# A two-helix contact surface for 4-hydroxybenzoyl-CoA thioesterase

The starting design was a 68-residue minibinder that laid two helices against a bacterial 4-hydroxybenzoyl-CoA thioesterase. Every structure and binding effect described here was predicted by computation, not measured.

Target: MTETVLPAGKLTLANSPWRGEVELQIQFYDLDPMEIVWHGRYVEYMEAARCALLDGIGYNYPAMKQSGYGWPVIDLHLRYAAPARFGQRIRVKAAIVEWENRLRIDYLISDAASGARLTRASTVQVAVQMNNHEMCFVSPPVLWHKLGLTPPAP

Starting design: MDPYFKWYLFQVLKFMRQNHRRFGGSLEEQAIRQLRRKAEKNPKATEEDFEEAERRVRELMEELKREQ

Computed backbone of the complex, before any changes:
């Protein structure tokens, strides 16, 4: 069994071994009255990238449910630097940057053609046992295994 | 304190520092309950180990409340 090799120091969007991305076309229905993407749409874009990331480690939402854990989002931060507009393609990158006690994912949303940064974001999820609704203070072993890591025993 | 129980206590305290704003008082209760179960299942952990862990959890929660 091959362990995942981690970079020295803190994980970032750039150096995390657990990344995903999607490219999305901005639709007319995404717009608010100012003709820019309504701020709430970004949560959906983040979820698309998060699902791509989780598919890559074999632990998307159906697998999470099968493992007996829920993973509610408990914190979400967005920082809007520049708007997105109808006709634009955006690239949404997601990366796991914390996993030990919570699942933290960082995101960057950029213009797909130019690479210009549009929005930065993060989410935090924690594992909850579905059978008794108790939170997990250490992420369950199944997450560590999906990341190619050995959980701290026992 | 038994090294595994001490490691688990540290993880509980770390989780509390990271997430206390999201869970309020239920976090403290769950932490103490889960620490008790871990101590009971660990033959090397003593009642004194659990009592010290409980003190540290309660003390941390008071500290975090003051910082809000």
């Amino acid at each position: 069994m091959t362990e995942t090799v981690l970079p020295a120091g803190k994980l970032t969007l750039a150096n995390s071994p657990w990344r995903g991305e999607v490219e999305l076309q901005i639709q007319f229905y995404d717009l608010d009255p100012m003709e820019i993407v309504w701020h709430g749409r970004y949560v959906e874009y983040m979820e698309a990238a998060r699902c791509a990331l989780l598919d890559g480690i074999g632990y998307n939402y159906p697998a999470m449910k099968q493992s007996g854990y829920g993973w509610p989002v408990i914190d979400l931060h967005l920082r809007y630097a520049a708007p997105a507009r109808f006709g634009q393609r955006i690239r949404v990158k997601a990366a796991i940057v914390e996993w030990e006690n919570r699942l933290r994912i960082d995101y960057l949303i950029s213009d797909a053609a130019s690479g210009a940064r549009l929005t930065r974001a993060s989410t935090v999820q924690v594992a909850v046992q579905m059978n008794n609704h108790e939170m997990c203070f250490v992420s369950p072993p199944v997450l560590w295994h999906k990341l190619g890591l050995t959980p701290p025993a026992p | 304190m038994d090294p595994y129980f001490k490691w688990y206590l540290f993880q509980v305290l770390k989780f509390m520092r990271q997430n206390h704003r999201r869970f309020g008082g239920s976090l403290e209760e769950q932490a103490i309950r889960q620490l008790r179960r871990k101590a009971e299942k660990n033959p090397k952990a003593t009642e004194e180990d659990f009592e010290e862990a409980e003190r540290r959890v309660r003390e941390l929660m008071e500290e975090l409340k003051r910082e809000q």

Residues numbered 74 and above belong to the target, and lower numbers to the binder. Helix 1 ran from Y4 and W7, near the target's C-terminal prolines, past the loop spanning E100 to R102, to R22 and F23 on the strand residue I74. Helix 2 lay along the loop carrying E134, M135 and F137. Each variant was made from the best design so far, the incumbent, and compared with it.

1. R22->L replaced a helix 1 arginine that packed on target I74 and hydrogen-bonded to its backbone. Predicted binding was about equal to the incumbent's, and the substitution was not kept. Leucine lay against I74 and D75, so its packing may have offset the lost hydrogen bond.

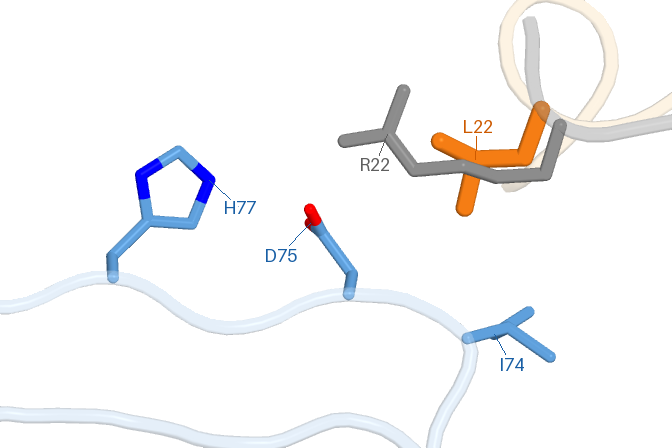
R22->L beside I74, D75 and H77, with the old side chain gray, the new one orange and target residues blue. These views use one predicted model apiece and draw its polar contacts as dashes; the text follows the consensus of the predictions, so the two can differ.

2. Q34->W altered a helix 2 glutamine that hydrogen-bonded to the backbone of target M135 and rested on F137. It seemed to hurt modelled binding severely and was dropped. No reliable placement of the binder emerged, so contacts could not be read. The rigid indole may have been too large to sit against this loop.

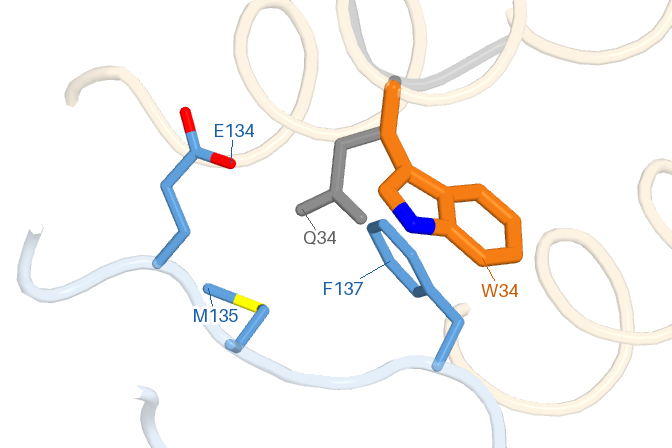
Q34->W with target E134, M135 and F137, the variant overlaid on the earlier design's pose.

3. Q30->V changed another helix 2 glutamine, which packed on target M135 and bonded to its backbone. The predicted outcome was a loss of affinity, and the incumbent stood. Valine touched F137 instead; its short, nonpolar side chain apparently could not make up for the M135 contacts.

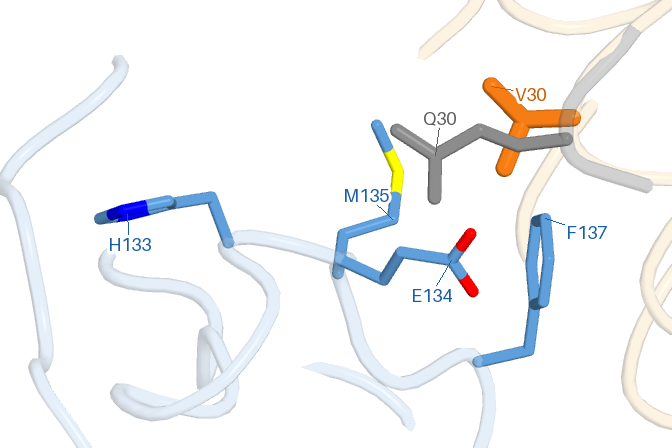
Q30->V near target H133, E134, M135 and F137.

4. K14->A and L27->Y came together. K14 had paired with target E100 and bonded to N101, while L27 had packed on M135 and F137. Computed binding fell sharply, and neither was kept. Alanine scarcely reached N101, tyrosine retained only M135, and the R33 salt bridge to E134 disappeared. Either substitution could have been responsible.

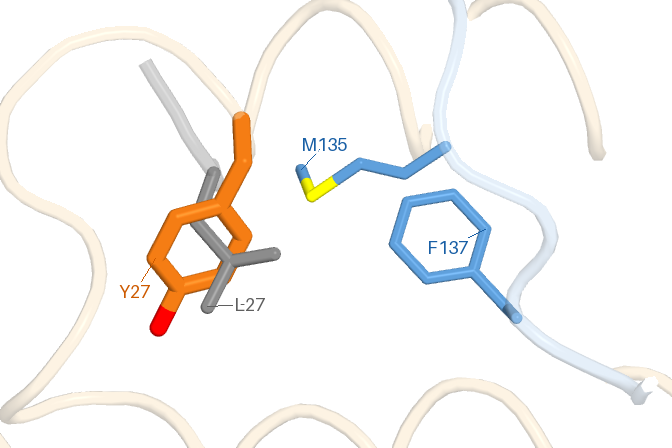
L27->Y beside target M135 and F137.

5. N19->E put a charge on a helix 1 residue that touched target I74 and hydrogen-bonded to R102. Predicted binding was better than the incumbent's, and the variant took its place. Glutamate formed a salt bridge with R102, which probably outweighed its closeness to the like-charged D75. Elsewhere, Y4 reached P152 and W7 reached W144, while hydrogen bonds from K14 and Q18 lapsed.

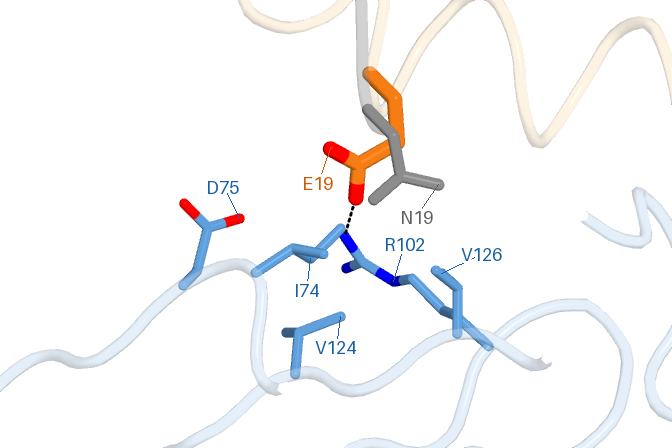
N19->E among target I74, D75, R102, V124 and V126.

6. The next variant combined K14->R, Q18->Y and K41->E. K14 now only packed on target N101, Q18 packed on R102, and K41 had no lasting contact. The set seemed to help modelled binding and became the incumbent. R14 paired with E100 and bonded to N101, Y18 covered N101 and R102, and E41 stayed clear. Guanidinium suits a carboxylate, and a flat ring suits amide and arginine surfaces, but the contributions were not separated.

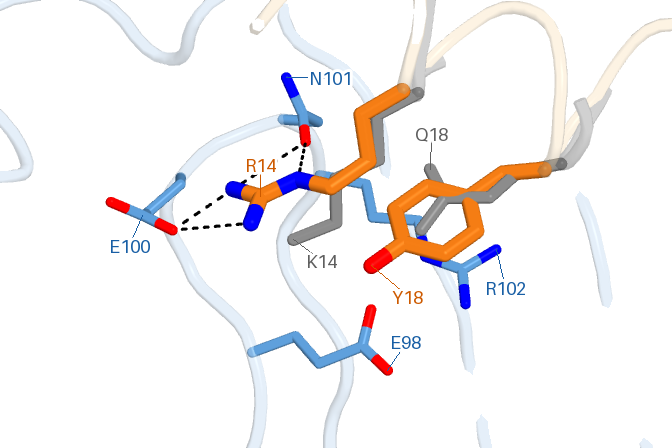
Q18->Y and K14->R with target E98, E100, N101 and R102.

7. M16->I, A31->G and N42->D followed. Of the old residues, only A31 in helix 2 steadily touched the target, at F137. A large loss of affinity was predicted, and the set was rejected. I16 and G31 merely grazed F137, as D42 did P154. R14 lost its bond to N101 and lay near the positive R102, suggesting a shift of the interface.

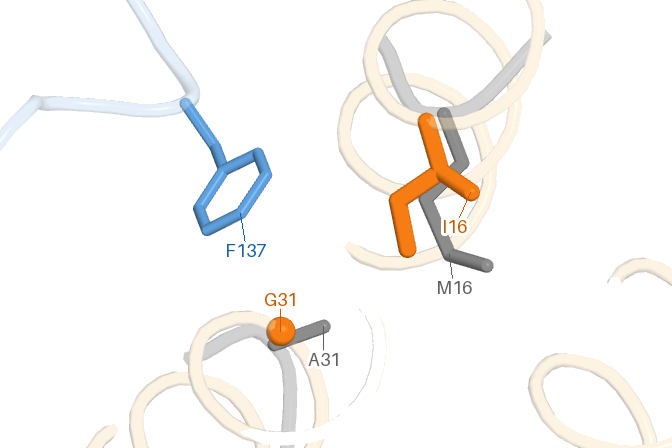
A31->G and M16->I around target F137.

8. A31->G and N42->D were then made with M16 intact, again changing the alanine on target F137 and a loop asparagine without a steady partner. Computed binding dropped steeply, and the incumbent remained. G31 hardly met F137, D42 packed on P154, and R14 was disturbed as before. M16->I was therefore unnecessary for the loss. Glycine, which removes a methyl group and loosens helices, was a plausible cause, though N42->D could not be excluded.

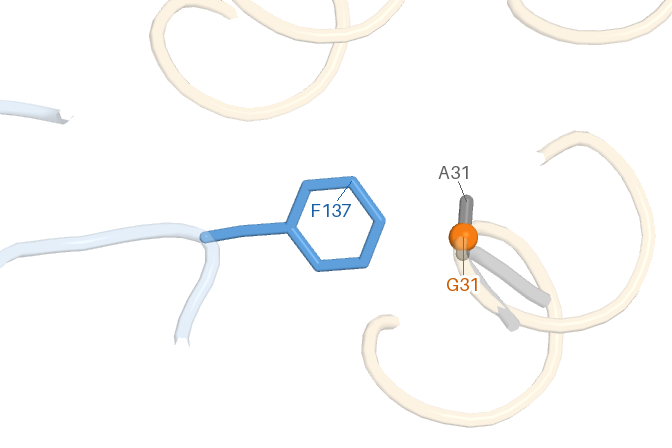
A31->G facing target F137.

9. F10->E, R14->K and E19->N changed a residue without steady target contact and the two that formed salt bridges with E100 and R102. Predicted binding was far below the incumbent's, and none was kept. E10 made no stable contact, K14 only packed on N101, and N19 brushed I74 and V126. Losing both ion pairs offered a likely explanation.

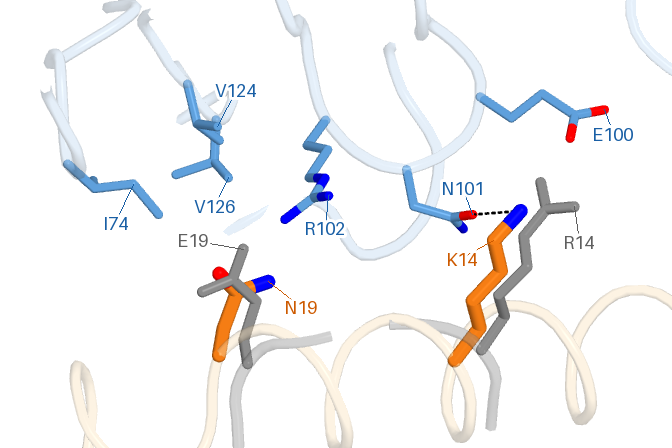
R14->K and E19->N with target I74, E100, N101, R102, V124 and V126.

10. Y18->S, E19->N and R22->L altered the far end of helix 1. Y18 had covered target N101 and R102, E19 had paired with R102, and R22 had bonded to I74 and by now paired with D75. The combination seemed to hurt modelled binding badly and was discarded. S18 and N19 hydrogen-bonded to R102, and L22 packed on I74 and D75. These neutral contacts presumably could not replace a ring and the salt bridges.

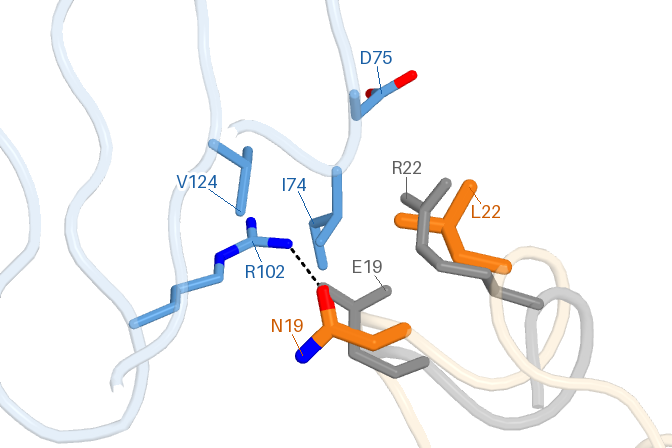
R22->L and E19->N near target I74, D75, R102 and V124.

11. R14->Y exchanged the arginine engaged with target E100 and N101. The prediction was a large loss of affinity, so R14 stayed. Tyrosine only packed on N101, and Q11, F15 and Y18 each lost a contact with that residue. The arginine's charge and hydrogen bonding probably helped seat the whole helix against this loop.

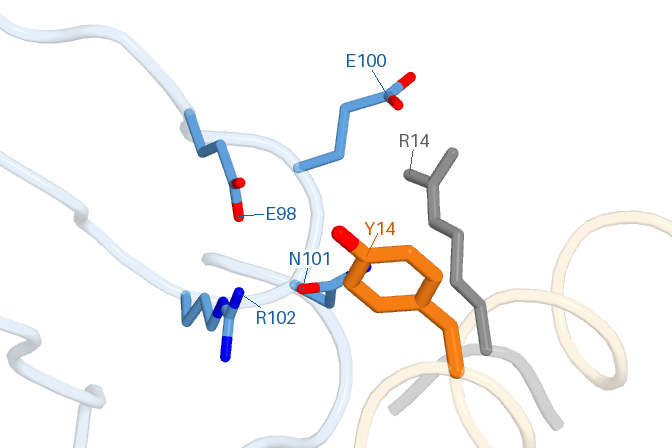
R14->Y beside target E98, E100, N101 and R102.

12. M16->I was paired with R22->L. M16 had no regular partner, whereas R22 engaged target I74 and D75. Computed binding went up, and the variant became the incumbent. I16 remained off the target, and L22 simply packed on I74, a natural match of aliphatic side chains. The contacts did not explain the gain, and since R22->L alone had been neutral in the starting design, neither substitution could be credited.

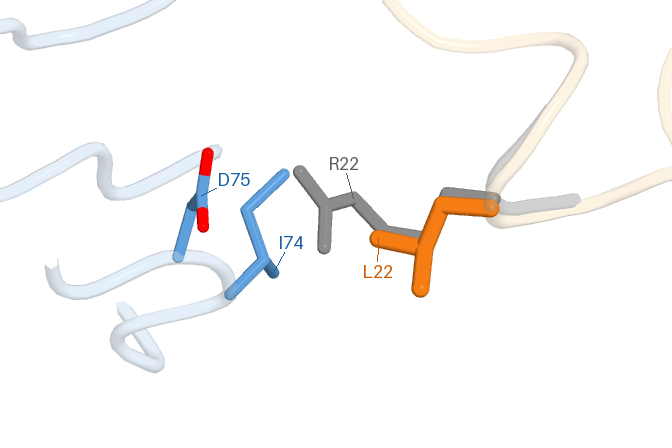
R22->L against target I74 and D75.

13. W7->I and F15->Y changed two aromatics of helix 1. W7 had packed on target V138, W144 and P152, and F15 on N101, V126, M135 and F137. Predicted binding was much poorer than the incumbent's, and the pair was dropped. Y15 kept all those partners, but I7 held none. That pointed toward position 7, although a cost from the added hydroxyl remained possible.

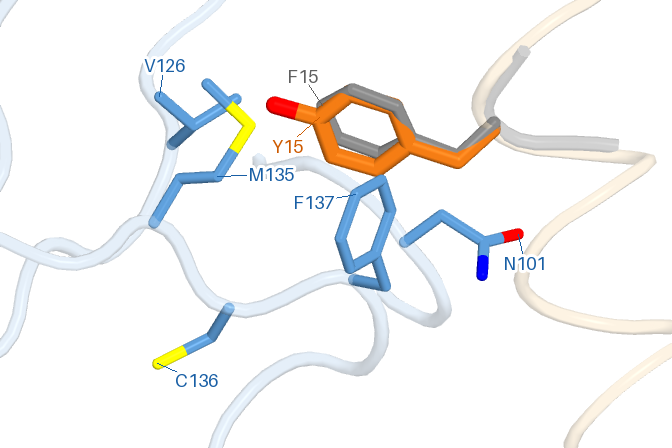
F15->Y among target N101, V126, M135, C136 and F137.

14. F23->M replaced the ring that spanned target I74 and M135. It seemed to hurt modelled binding and was not retained. Methionine kept only M135, and neighbouring L22 also lost I74. A broad, rigid ring probably held this hydrophobic patch together better than a flexible chain.

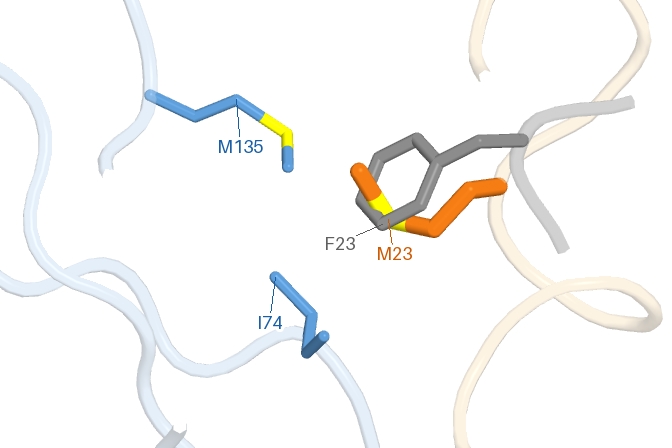
F23->M with target I74 and M135.

15. Y18->R, E19->D and R37->K altered the tyrosine on target N101 and R102, the glutamate touching I74 and paired with R102, and the arginine paired with E134. A loss of affinity was predicted, leaving the incumbent in place. D19 and K37 preserved their salt bridges, though D19 no longer reached I74. R18 paired with E98 but sat near R102, where repulsion may have cancelled the benefit.

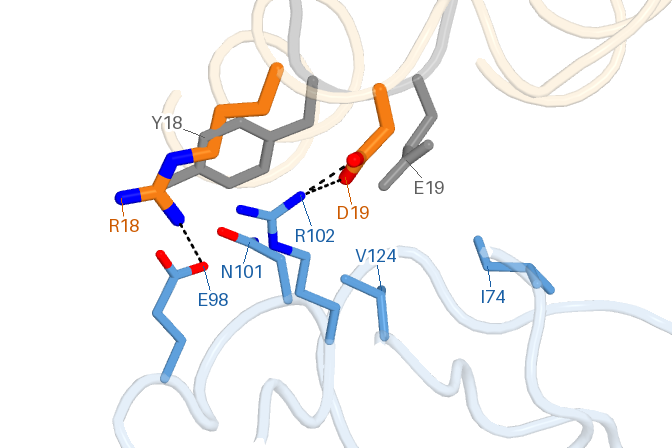
Y18->R and E19->D with target I74, E98, N101, R102 and V124.

16. W7->F shrank the ring system resting on target V138, W144 and P152. Computed binding went down sharply, and tryptophan stayed. Phenylalanine reached only P152, and Y4 lost both P152 and P154. Aromatic character alone was apparently insufficient: the full indole seemed necessary to span this patch, consistent with the isoleucine variant.

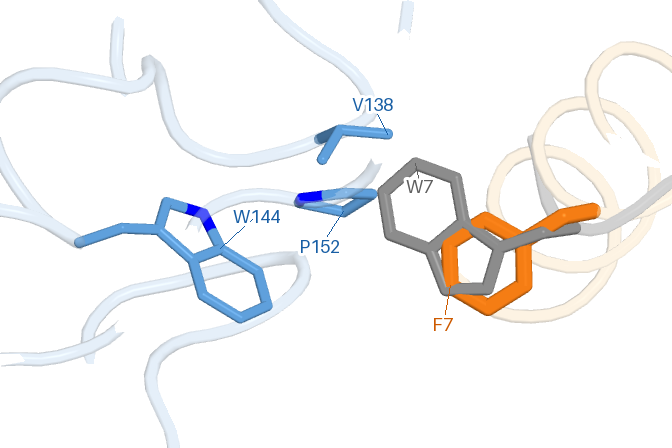
W7->F near target V138, W144 and P152.

17. F15->E, E19->K and N42->R were combined. F15 had sat among target N101, V126, M135 and F137, E19 had engaged I74 and R102, and N42 had grazed P154. Predicted binding was weaker than the incumbent's, and the set was rejected. E15 took over the R102 salt bridge, K19 reached V126, M135 and the N101 backbone, and R42 packed on P154. This exchange of roles may have cushioned the loss of the ring, but R14 also lost its pairing with E100.

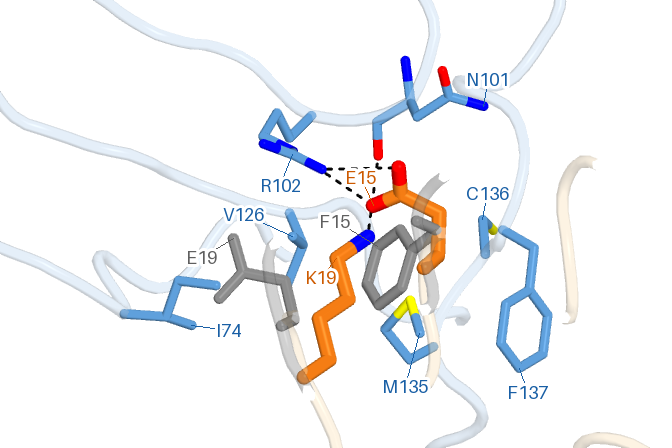
F15->E and E19->K among target I74, N101, R102, V126, M135, C136 and F137.

18. F15->Q changed only the phenylalanine lying on target N101, V126, M135 and F137. It seemed to hurt modelled binding, so F15 was retained. Glutamine bonded to the N101 backbone and kept every partner but V126. The mostly nonpolar site probably rewarded a hydrophobic ring more than an added hydrogen bond.

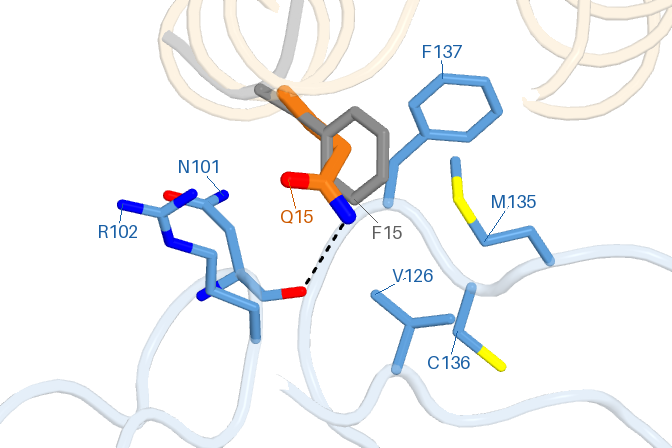
F15->Q with target N101, R102, V126, M135, C136 and F137.

19. Y8->F, Y18->W and F23->H exchanged rings that packed, respectively, on target V138, on N101 and R102, and on I74 and M135. The predicted outcome was a large loss of affinity, and none was kept. F8 and W18 held their partners, while H23 lost I74. That echoed F23->M, but did not by itself account for so large a fall.

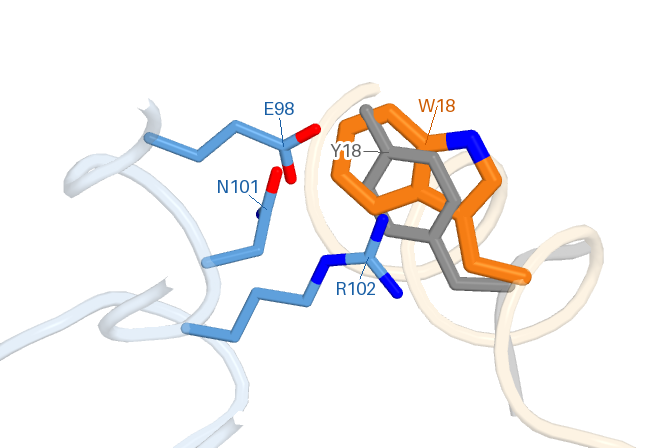
Y18->W beside target E98, N101 and R102.

The best design overall was variant 12, carrying K14->R, M16->I, Q18->Y, N19->E, R22->L and K41->E. Its modelled interface was confident, and it was predicted to bind far better than the starting design.

Final design: MDPYFKWYLFQVLRFIRYEHRLFGGSLEEQAIRQLRRKAEENPKATEEDFEEAERRVRELMEELKREQ

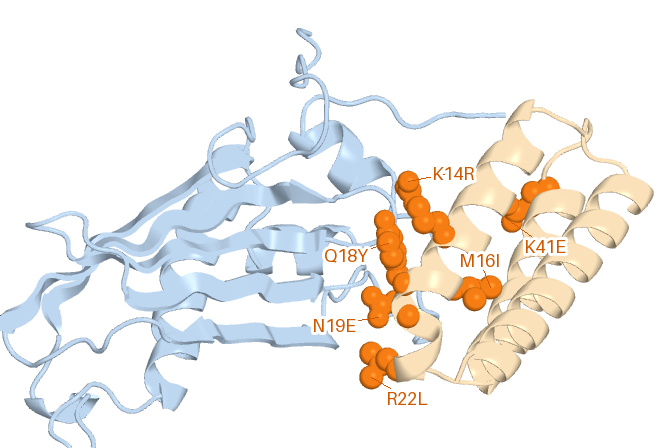
The final complex, with the target pale blue, the binder pale orange and side chains differing from the start as orange spheres.

For this target, the predictions favored hydrophobic packing along helix 1, supported by complementary charges. The clearest preferences were binder W7 across target V138, W144 and P152; F15 among V126, M135 and F137; F23 bridging I74 and M135; R14 facing E100 and N101; and E19 facing R102. Y18 and L22 fitted well, although their gains came only alongside other substitutions. On helix 2, the favored design kept L27, Q30, A31 and Q34 against F137, with Q34 bonded to the M135 backbone and R33 and R37 paired with E134.

The predictions argued against smaller side chains at 7, polar ones at 15, neutral ones at 14, methionine at 23, valine at 30 and tryptophan at 34. Less directly, they disfavored glycine at 31 and a positive charge at 18, next to target R102.